# Variants of a minibinder against a cyanobacterial cyclase

The target was a cyclase from Cyanobacteriota, or possibly one domain of it: MVSSGLLSQQPPTLLSRVSERSHTQHEDNVLRQGGVLVNTYSHGLSGGAVIAKIYVKASRQDLWPKLTNYSRWVDYFPNITRSDVIASSKNFHRLYQVGRKAFLAIAAQVEIYLKVYEQSYRSIQFRLEKGTFKDFGADLTLQDWQDGTLLTYTVQATPLIPVPGFLIEQGMRQDLPGNMKHLRSMLCQ

The starting design was a 67-residue minibinder: SSPMAAVFYAMFYALNPEVFDRALKEKDEELFARLAEKWARKNGSPLTREEIRAEAKKLHEILVKAQ

Structure prediction before any mutation:
């Protein structure tokens, strides 16, 4: 009766609980039509958080091996230029990623070392070991929905430079719909 | 890696937080464009002045609407 599995699970974050709320009819229509739901939230004084959802017409069983092939993330996300699994154990992977983006044709890079935790066919958690952030966490979840899968991507991050959080929220909102649509196109190949 | 645009906004803001804040609060698009020119010049952008100003004005509109 006592579920020792529940005691061994990571407790849900506030952001993960917000991401699981029921959709309105309008939101369901956006998802069915191939749109992206994006909502941003505050994260401390200088950070931001985002929840993004997209519908993919493929099963969780089809998507899981593609999403856990972390070296392919350079193809899935335009701003990721390296994505290397540097160690693996039974409990998690260690992942090194480099992101690159330009603004006003000036390029910058960030580096991040992540612990990656998997619940097969259901979710992936990315947790910061070190990198170009004060803090960082991300979750990717897969749920059966319609004739396919609802992908929910949640991110919270604080940059090293303290700035007003609304700037971080707007930065997260700017690229995310296109990035999610690109990910879907790659997953459906 | 997904918050890459946010990292850039933070670096731009840090150049002159007071002028940045004023350009948003007063909805002063020209002041914001001049700040972006200064940031771009300092960082060696290959864009023309007009290209920098056009991008700055688009960003200013987004940020003014967001606050």
């Amino acid at each position: 009766m006592v579920s020792s599995g529940l005691l061994s699970q990571q407790p849900p974050t506030l952001l993960s609980r917000v991401s699981e709320r029921s959709h309105t009819q309008h939101e369901d229509n956006v998802l069915r039509q191939g749109g992206v739901l994006v909502n941003t939230y505050s994260h401390g004084l200088s950070g931001g958080a985002v929840i993004a959802k997209i519908y993919v017409k493929a099963s969780r069983q089809d998507l899981w091996p593609k999403l856990t092939n972390y070296s392919r993330w350079v193809d899935y996300f335009p701003n990721i230029t390296r994505s290397d699994v540097i160690a693996s154990s039974k409990n998690f992977h260690r992942l090194y990623q480099v992101g690159r983006k330009a603004f006003l044709a000036i390029a910058a890079q960030v580096e991040i070392y992540l612990k990656v935790y998997e619940q097969s066919y259901r979710s992936i958690q990315f947790r910061l070991e070190k990198g170009t952030f004060k803090d960082f966490g991300a979750d990717l979840t897969l749920q059966d929905w319609q004739d396919g899968t609802l992908l929910t991507y949640t991110v919270q991050a604080t940059p090293l430079i303290p700035v007003p959080g609304f700037l971080i929220e707007q930065g997260m909102r700017q690229d995310l719909p296109g990035n999610m649509k690109h990910l879907r196109s790659m997953l459906c190949q | 890696s997904s918050p890459m645009a946010a990292v850039f906004y933070a670096m731009f803001y840090a150049l002159n937080p007071e002028v940045f804040d004023r350009a948003l609060k007063e909805k002063d698009e020209e002041l914001f464009a001049r700040l972006a020119e200064k940031w771009a010049r300092k960082n060696g952008s290959p864009l023309t002045r007009e290209e920098i100003r056009a991008e700055a004005k688009k960003l200013h509109e987004i940020l003014v609407k967001a606050q």

Every structure and every effect on binding described here was predicted by computation, not measured.

1. Met4 to Glu, in the binder's first helix, lowered predicted affinity and was not kept. Methionine had lain against Gly99, Arg100, Lys101 and Val110 on the target's strands, and glutamate retained only Gly99 and Val110. Despite the basic residues nearby, no salt bridge appeared, which suggests that this site suited a flexible nonpolar chain better than a carboxylate.

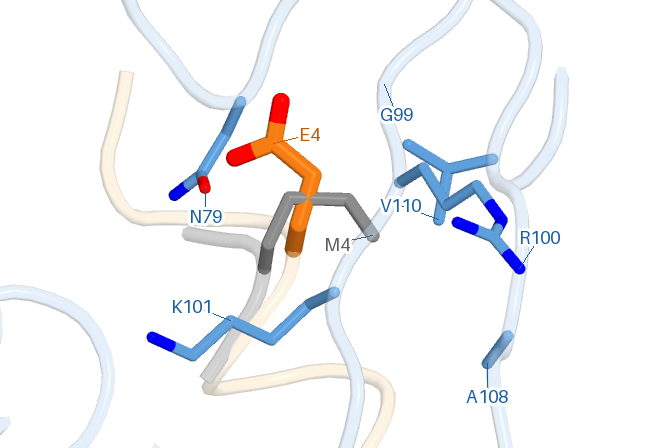
Met4 to Glu near target Gly99, Arg100, Lys101 and Val110, with the old side chain gray, the new one orange and target residues blue. These views use one predicted model apiece and draw its polar contacts as dashes; a bond that most other predictions lack is treated as absent in the text.

2. Ala5 to His, one residue along, left computed binding about the same. Histidine preserved alanine's contacts with target Lys101 and Gly171 and added hydrogen bonds to target Asp175 through both side chain and backbone. These bonds may only have repaid the cost of taking polar groups out of water. The starting design remained the best design so far.

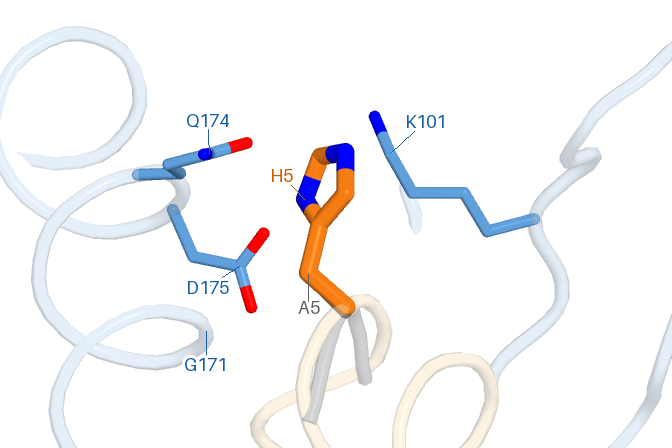
Ala5 to His beside target Lys101, Gly171, Gln174 and Asp175.

3. Phe20 to Asn, in the second helix, made the design far less likely to bind, by the model, and was dropped. The aromatic ring had rested on Leu167 in a target helix. With a small polar amide there, the binder could not be placed reliably, plausibly because it had lost hydrophobic packing.

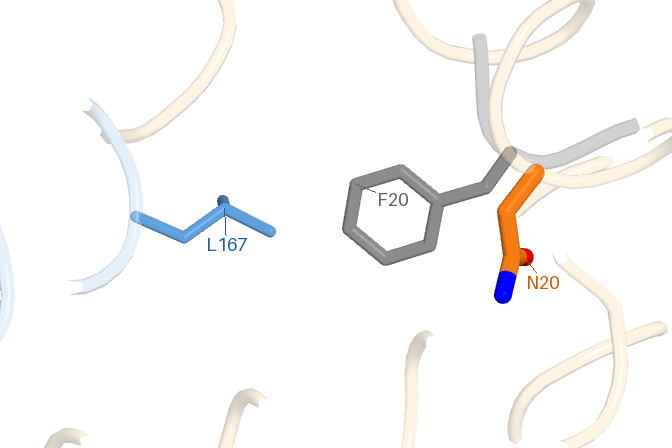
Phe20 to Asn, shown with target Leu167.

4. Ala5 to Thr and Phe12 to Val, both in the first helix, together improved the modelled interface. Threonine stayed against target Gly171 and hydrogen-bonded to target Lys101 and Asp175, as suits a hydroxyl able to both accept and donate. Valine only grazed target Phe103, where phenylalanine had made firm contact. Neither mutation was tested alone, so the gain belonged to the pair, and both were carried forward.

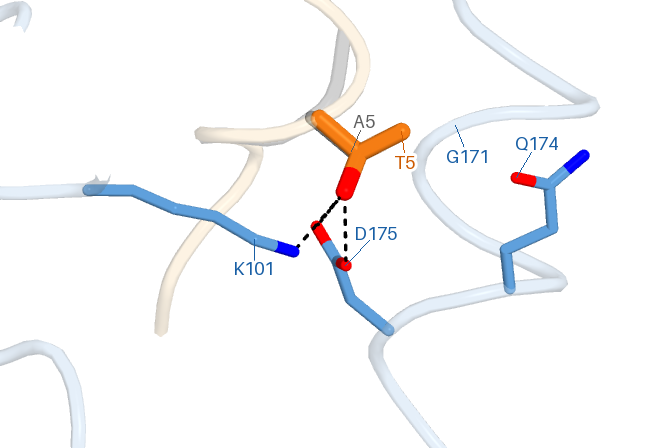
Ala5 to Thr among target Lys101, Gly171, Gln174 and Asp175.

5. With Phe20 to Leu and, in the fourth helix, Leu63 to Met, predicted affinity fell steeply. Both original residues had touched target Leu167, and binder Leu63 also met target Gln170. Although the replacements were hydrophobic, no dependable complex emerged. Side-chain shape may therefore have mattered here, but the loss could not be assigned to either mutation, and both were discarded.

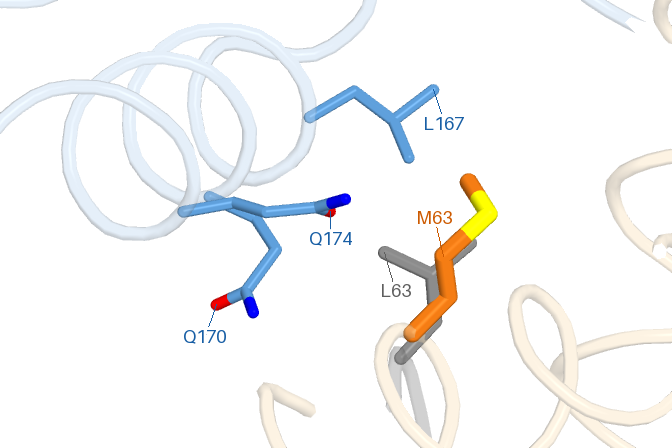
Leu63 to Met near target Leu167, Gln170 and Gln174.

6. Phe20 to Glu sent computed binding far below that of the best design so far. The model again found no convincing arrangement of the two proteins. A carboxylate is costly to bury against a hydrocarbon side chain such as target Leu167, which probably made it a poor substitute for the ring. Phenylalanine stayed.

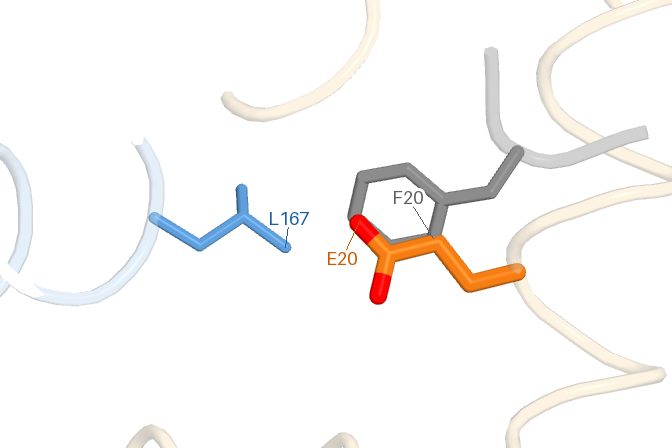
Phe20 to Glu, shown with target Leu167.

7. Ala10 to Val, in the first helix, raised predicted affinity and was carried forward. Alanine had reached only target Val163, whereas valine also met Pro159 and Ile161 in the same target loop. Its branched side chain seems to have covered this nonpolar patch more fully. Elsewhere, binder Leu24 gained contact with target Phe166, while binder Pro3 lost touch with target Phe133.

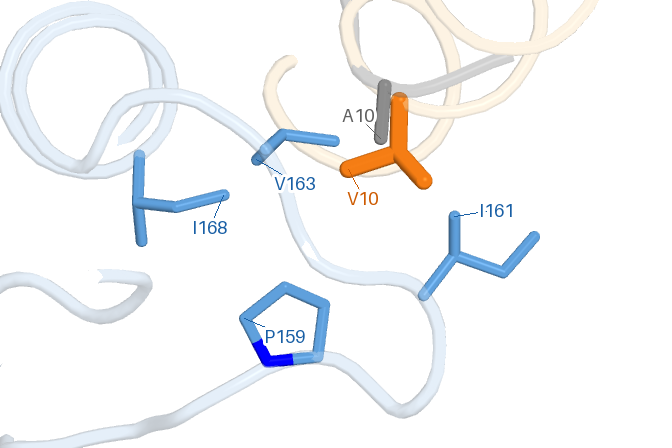
Ala10 to Val beside target Pro159, Ile161, Val163 and Ile168.

8. Asn43 to Trp, in the third helix, made no appreciable difference to the modelled interface. Both side chains leaned on target Ile106, and the much larger indole found no additional partner. Extra bulk was apparently tolerated without being useful, and asparagine was retained.

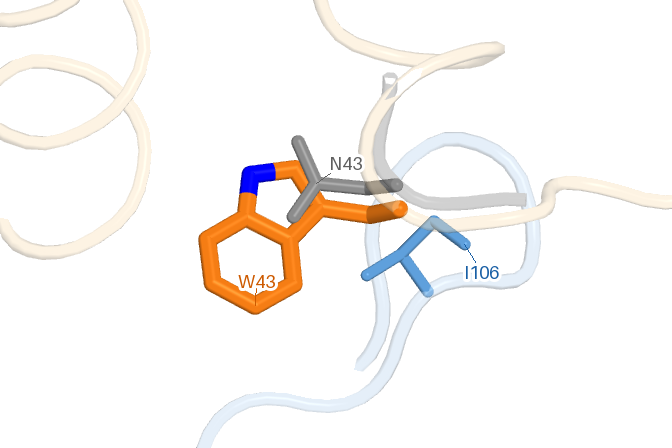
Asn43 to Trp next to target Ile106.

9. Ser1 to Met at the amino terminus, with Ile62 to Lys in the fourth helix, left the design about as likely to bind, by the model. Methionine exchanged serine's contact with target Phe77 for target Val110, Ile112 and Phe133. Lysine hydrogen-bonded to target Gln174, which isoleucine had only brushed, but binder Tyr9 lost its own bond to that glutamine. Gains and losses may have cancelled, and neither mutation was kept.

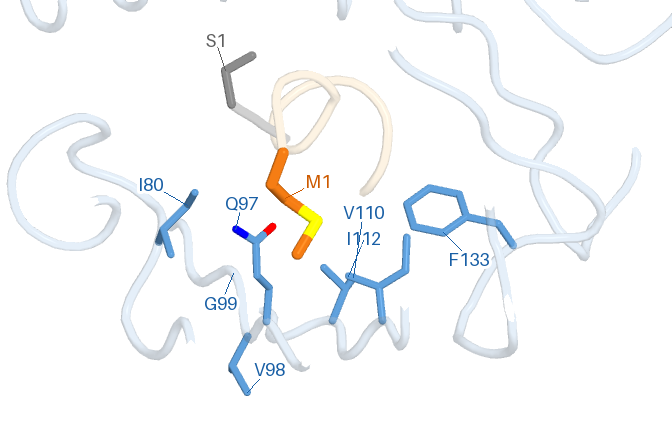
Ser1 to Met with target residues including Val110, Ile112 and Phe133.

10. Val12 to Leu made computed binding go up, giving a new best design so far. Valine had no consistent target partner by this stage, and the longer leucine just reached target Phe103, while binder Phe8 lost contact with target Ile106. These contacts did not account well for the gain. Leucine's greater preference for helices may have contributed.

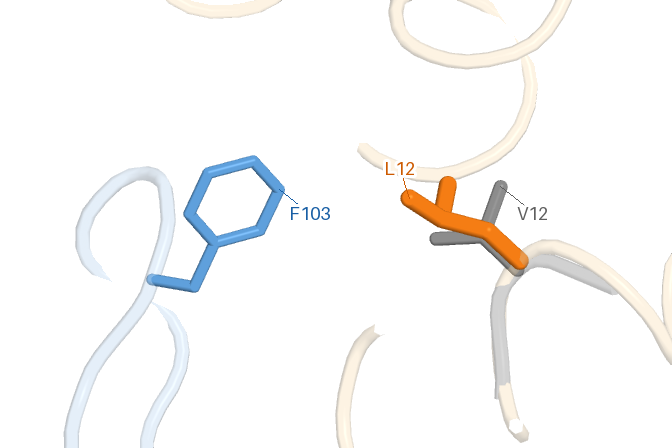
Val12 to Leu near target Phe103.

11. Ser45 to Arg, in the loop after the third helix, caused the modelled interface to deteriorate severely and was rejected. Serine had hydrogen-bonded to the backbone of target Leu104 and nestled against target Ile106. Arginine lost that bond and merely skimmed target Ala105 and Ile106, and binder Pro46 came away from target Ala105. A small side chain probably allowed the two loops to meet closely.

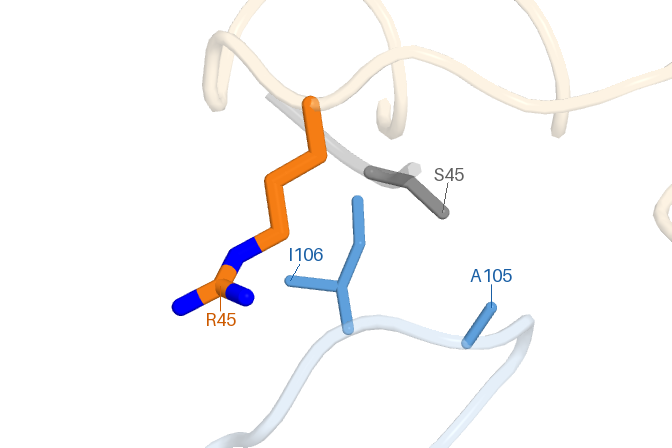
Ser45 to Arg near target Ala105 and Ile106, with the old binder laid onto the new pose.

12. After Ala6 to Gly, in the first helix, predicted affinity was essentially unchanged. Alanine's methyl group had sat against target Ile168, whereas glycine made only glancing contact with target Ile168 and Gly171. The methyl appeared to contribute little, but removing it brought no advantage, so alanine stayed.

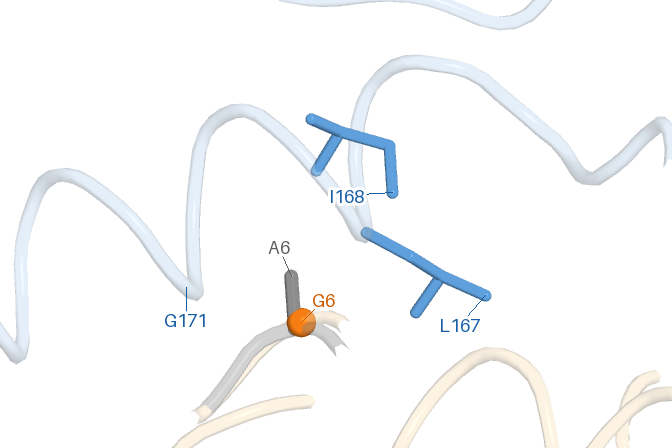
Ala6 to Gly beside target Leu167, Ile168 and Gly171.

13. The variant carrying Ala36 to Glu, in the third helix, was much less likely to bind, by the model, and was set aside. Alanine had scarcely touched target Leu104, yet with glutamate the binder had no trustworthy placement. So faint a contact did not explain the loss. A larger, charged residue may have disturbed the binder's own packing.

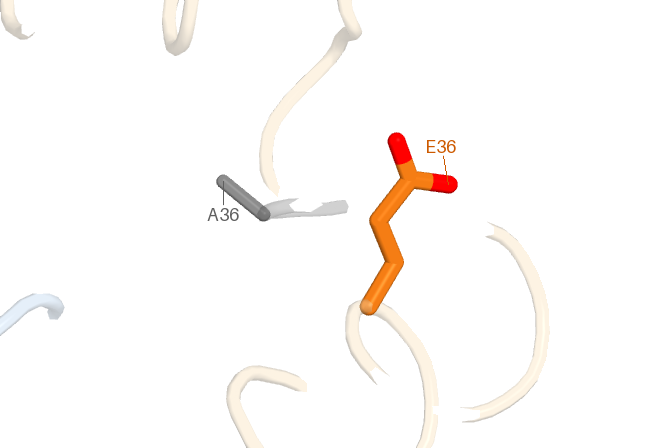
Ala36 to Glu, with the variant laid onto the earlier design's pose and no target residue close enough to draw.

14. Ser45 to Arg, now paired with Gln67 to His at the carboxyl terminus, drove computed binding sharply down. Histidine kept glutamine's contact with target Phe166. Arginine hydrogen-bonded to the backbone of target Ala105 in place of Leu104, and binder Phe8 lost target Lys101, Ala102 and Ala108. Since arginine alone had already caused a large loss, it was the likelier cause. Neither mutation was retained.

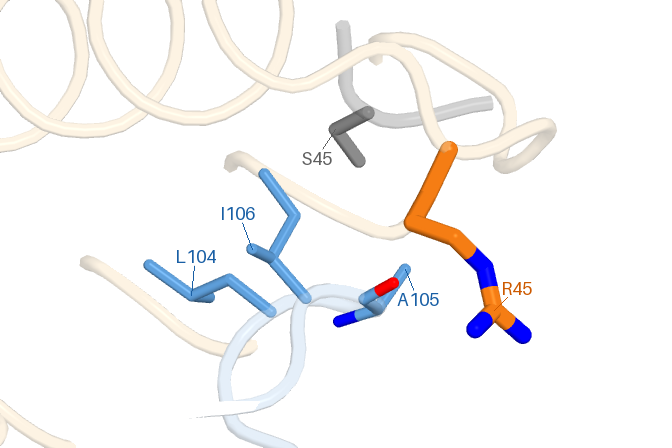
Ser45 to Arg beside target Leu104, Ala105 and Ile106.

15. Ala40 to His, in the third helix, produced a large fall in predicted affinity and was dropped. Alanine had been just within reach of target Leu104 and Ile106, and the variant yielded no reliable bound structure. There was perhaps too little room for an imidazole ring between this helix and the target loop.

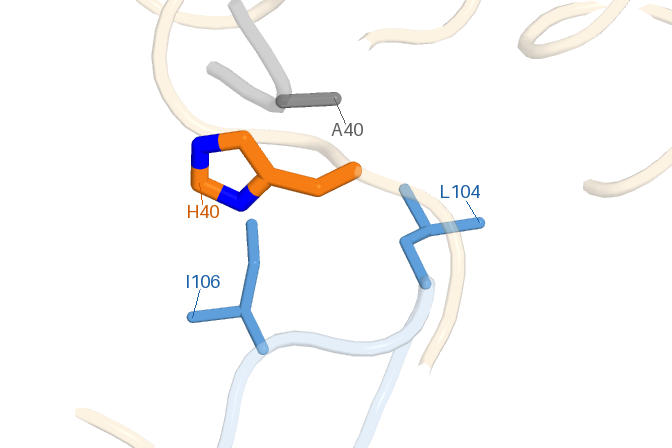
Ala40 to His near target Leu104 and Ile106, with the variant laid onto the earlier design's pose.

16. With Thr5 to Asp, the modelled interface deteriorated, and threonine was kept. Aspartate formed a salt bridge with target Lys101, but it gave up threonine's hydrogen bonds to target Asp175 and brought a like charge close to it. The backbone of binder Met4 lost its bond to that residue too. Repulsion and lost hydrogen bonds probably outweighed the new ion pair.

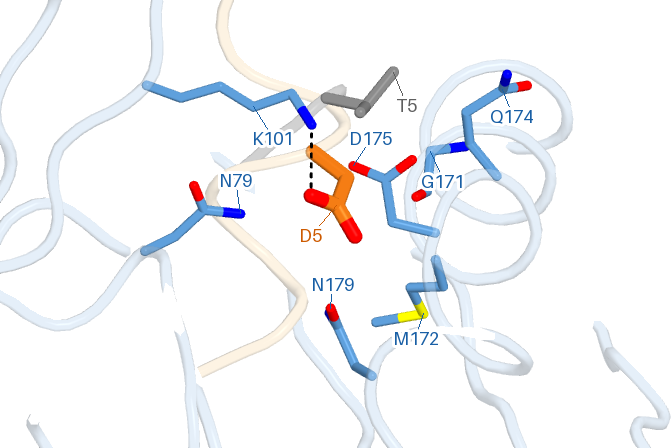
Thr5 to Asp among target residues including Lys101, Gly171 and Asp175.

17. Ile62 to Thr left computed binding roughly level and was not adopted. Both of these branched side chains rested on target Gln170, suggesting that this fourth-helix position did not need to be strongly hydrophobic. The hydrogen bond from binder Tyr9 to target Gln174 disappeared without evident cost.

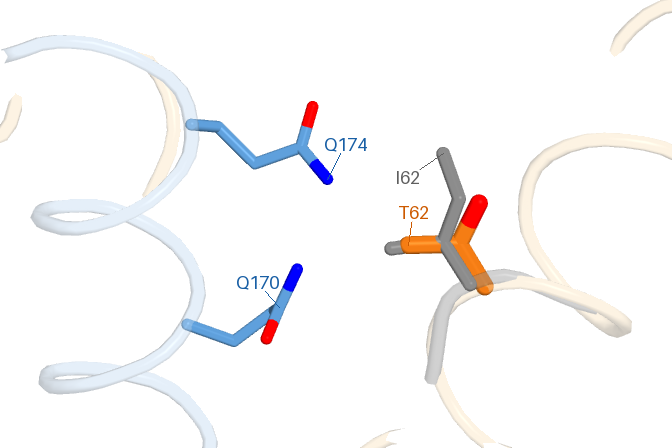
Ile62 to Thr near target Gln170 and Gln174.

18. Ser2 to Leu, in the amino-terminal loop, made the design more likely to bind, by the model, and was kept. Serine had only lightly touched target Val110, Phe133 and Phe136, whereas leucine settled against Ile112 and Phe136 on the target's strands. Burying this nonpolar surface plausibly supplied the gain. The first helix's contacts also shifted: binder Met4 gained target Ala108 and binder Val7 gained target Val110, while binder Phe8 lost target Lys101, Ala102 and Ala108.

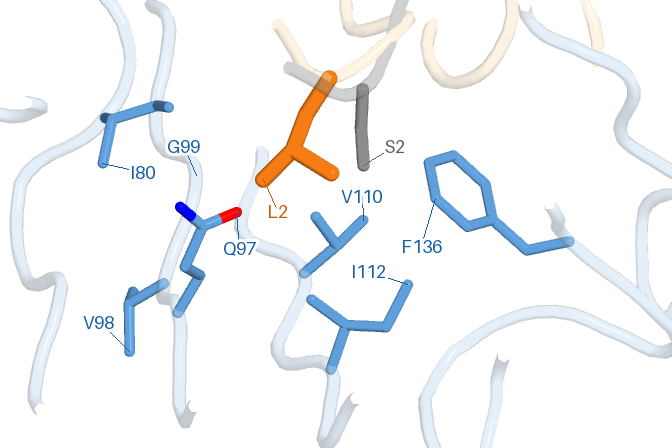
Ser2 to Leu with target residues including Val110, Ile112 and Phe136.

The best design overall was variant 18, which combined Ser2 to Leu, Ala5 to Thr, Ala10 to Val and Phe12 to Leu, the last by way of valine. Its interface was modelled with confidence, and its predicted affinity stood far above that of the starting design.

Its sequence was: SLPMTAVFYVMLYALNPEVFDRALKEKDEELFARLAEKWARKNGSPLTREEIRAEAKKLHEILVKAQ

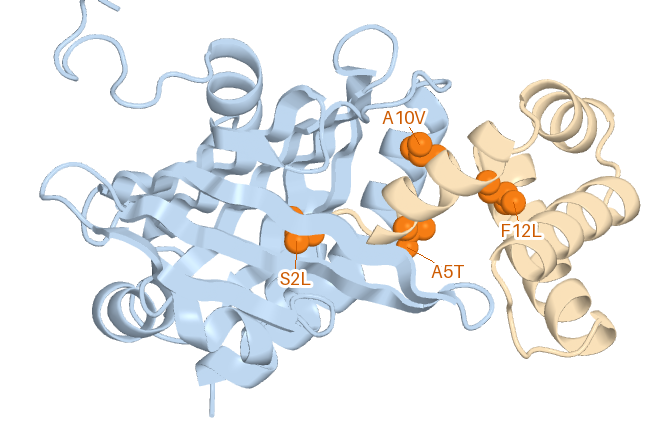
The whole final complex, with the target pale blue, the binder pale orange and the side chains that differ from the start as orange spheres.

Against this target, the predictions favored a largely hydrophobic interface with a few well-placed hydrogen bonds. Binder Leu2 and Met4 covered the target's strands, and binder Val10 met the target loop from Pro159 to Val163. Leucine was preferred to valine at binder position 12. Opposite target Leu167, the model favored phenylalanine at binder position 20, since every variant that replaced it fared far worse, although leucine was tried only alongside another mutation.

The favored polar side chains were small and neutral: binder Thr5, which arrived as part of a pair, beside target Asp175, and binder Ser45 against the backbone of target Leu104. Near that same target loop, the model preferred alanine at binder positions 36 and 40 to the larger residues tried.

The predictions argued against acidic residues at binder positions 4, 5, 20 and 36, asparagine at 20, histidine at 40 and arginine at 45. The changes tried at positions 1, 6, 43 and 62 made little difference. An added hydrogen bond or salt bridge did not ensure better computed binding, and every single mutation that raised it replaced a smaller side chain with a larger aliphatic one near the binder's amino terminus or in its first helix.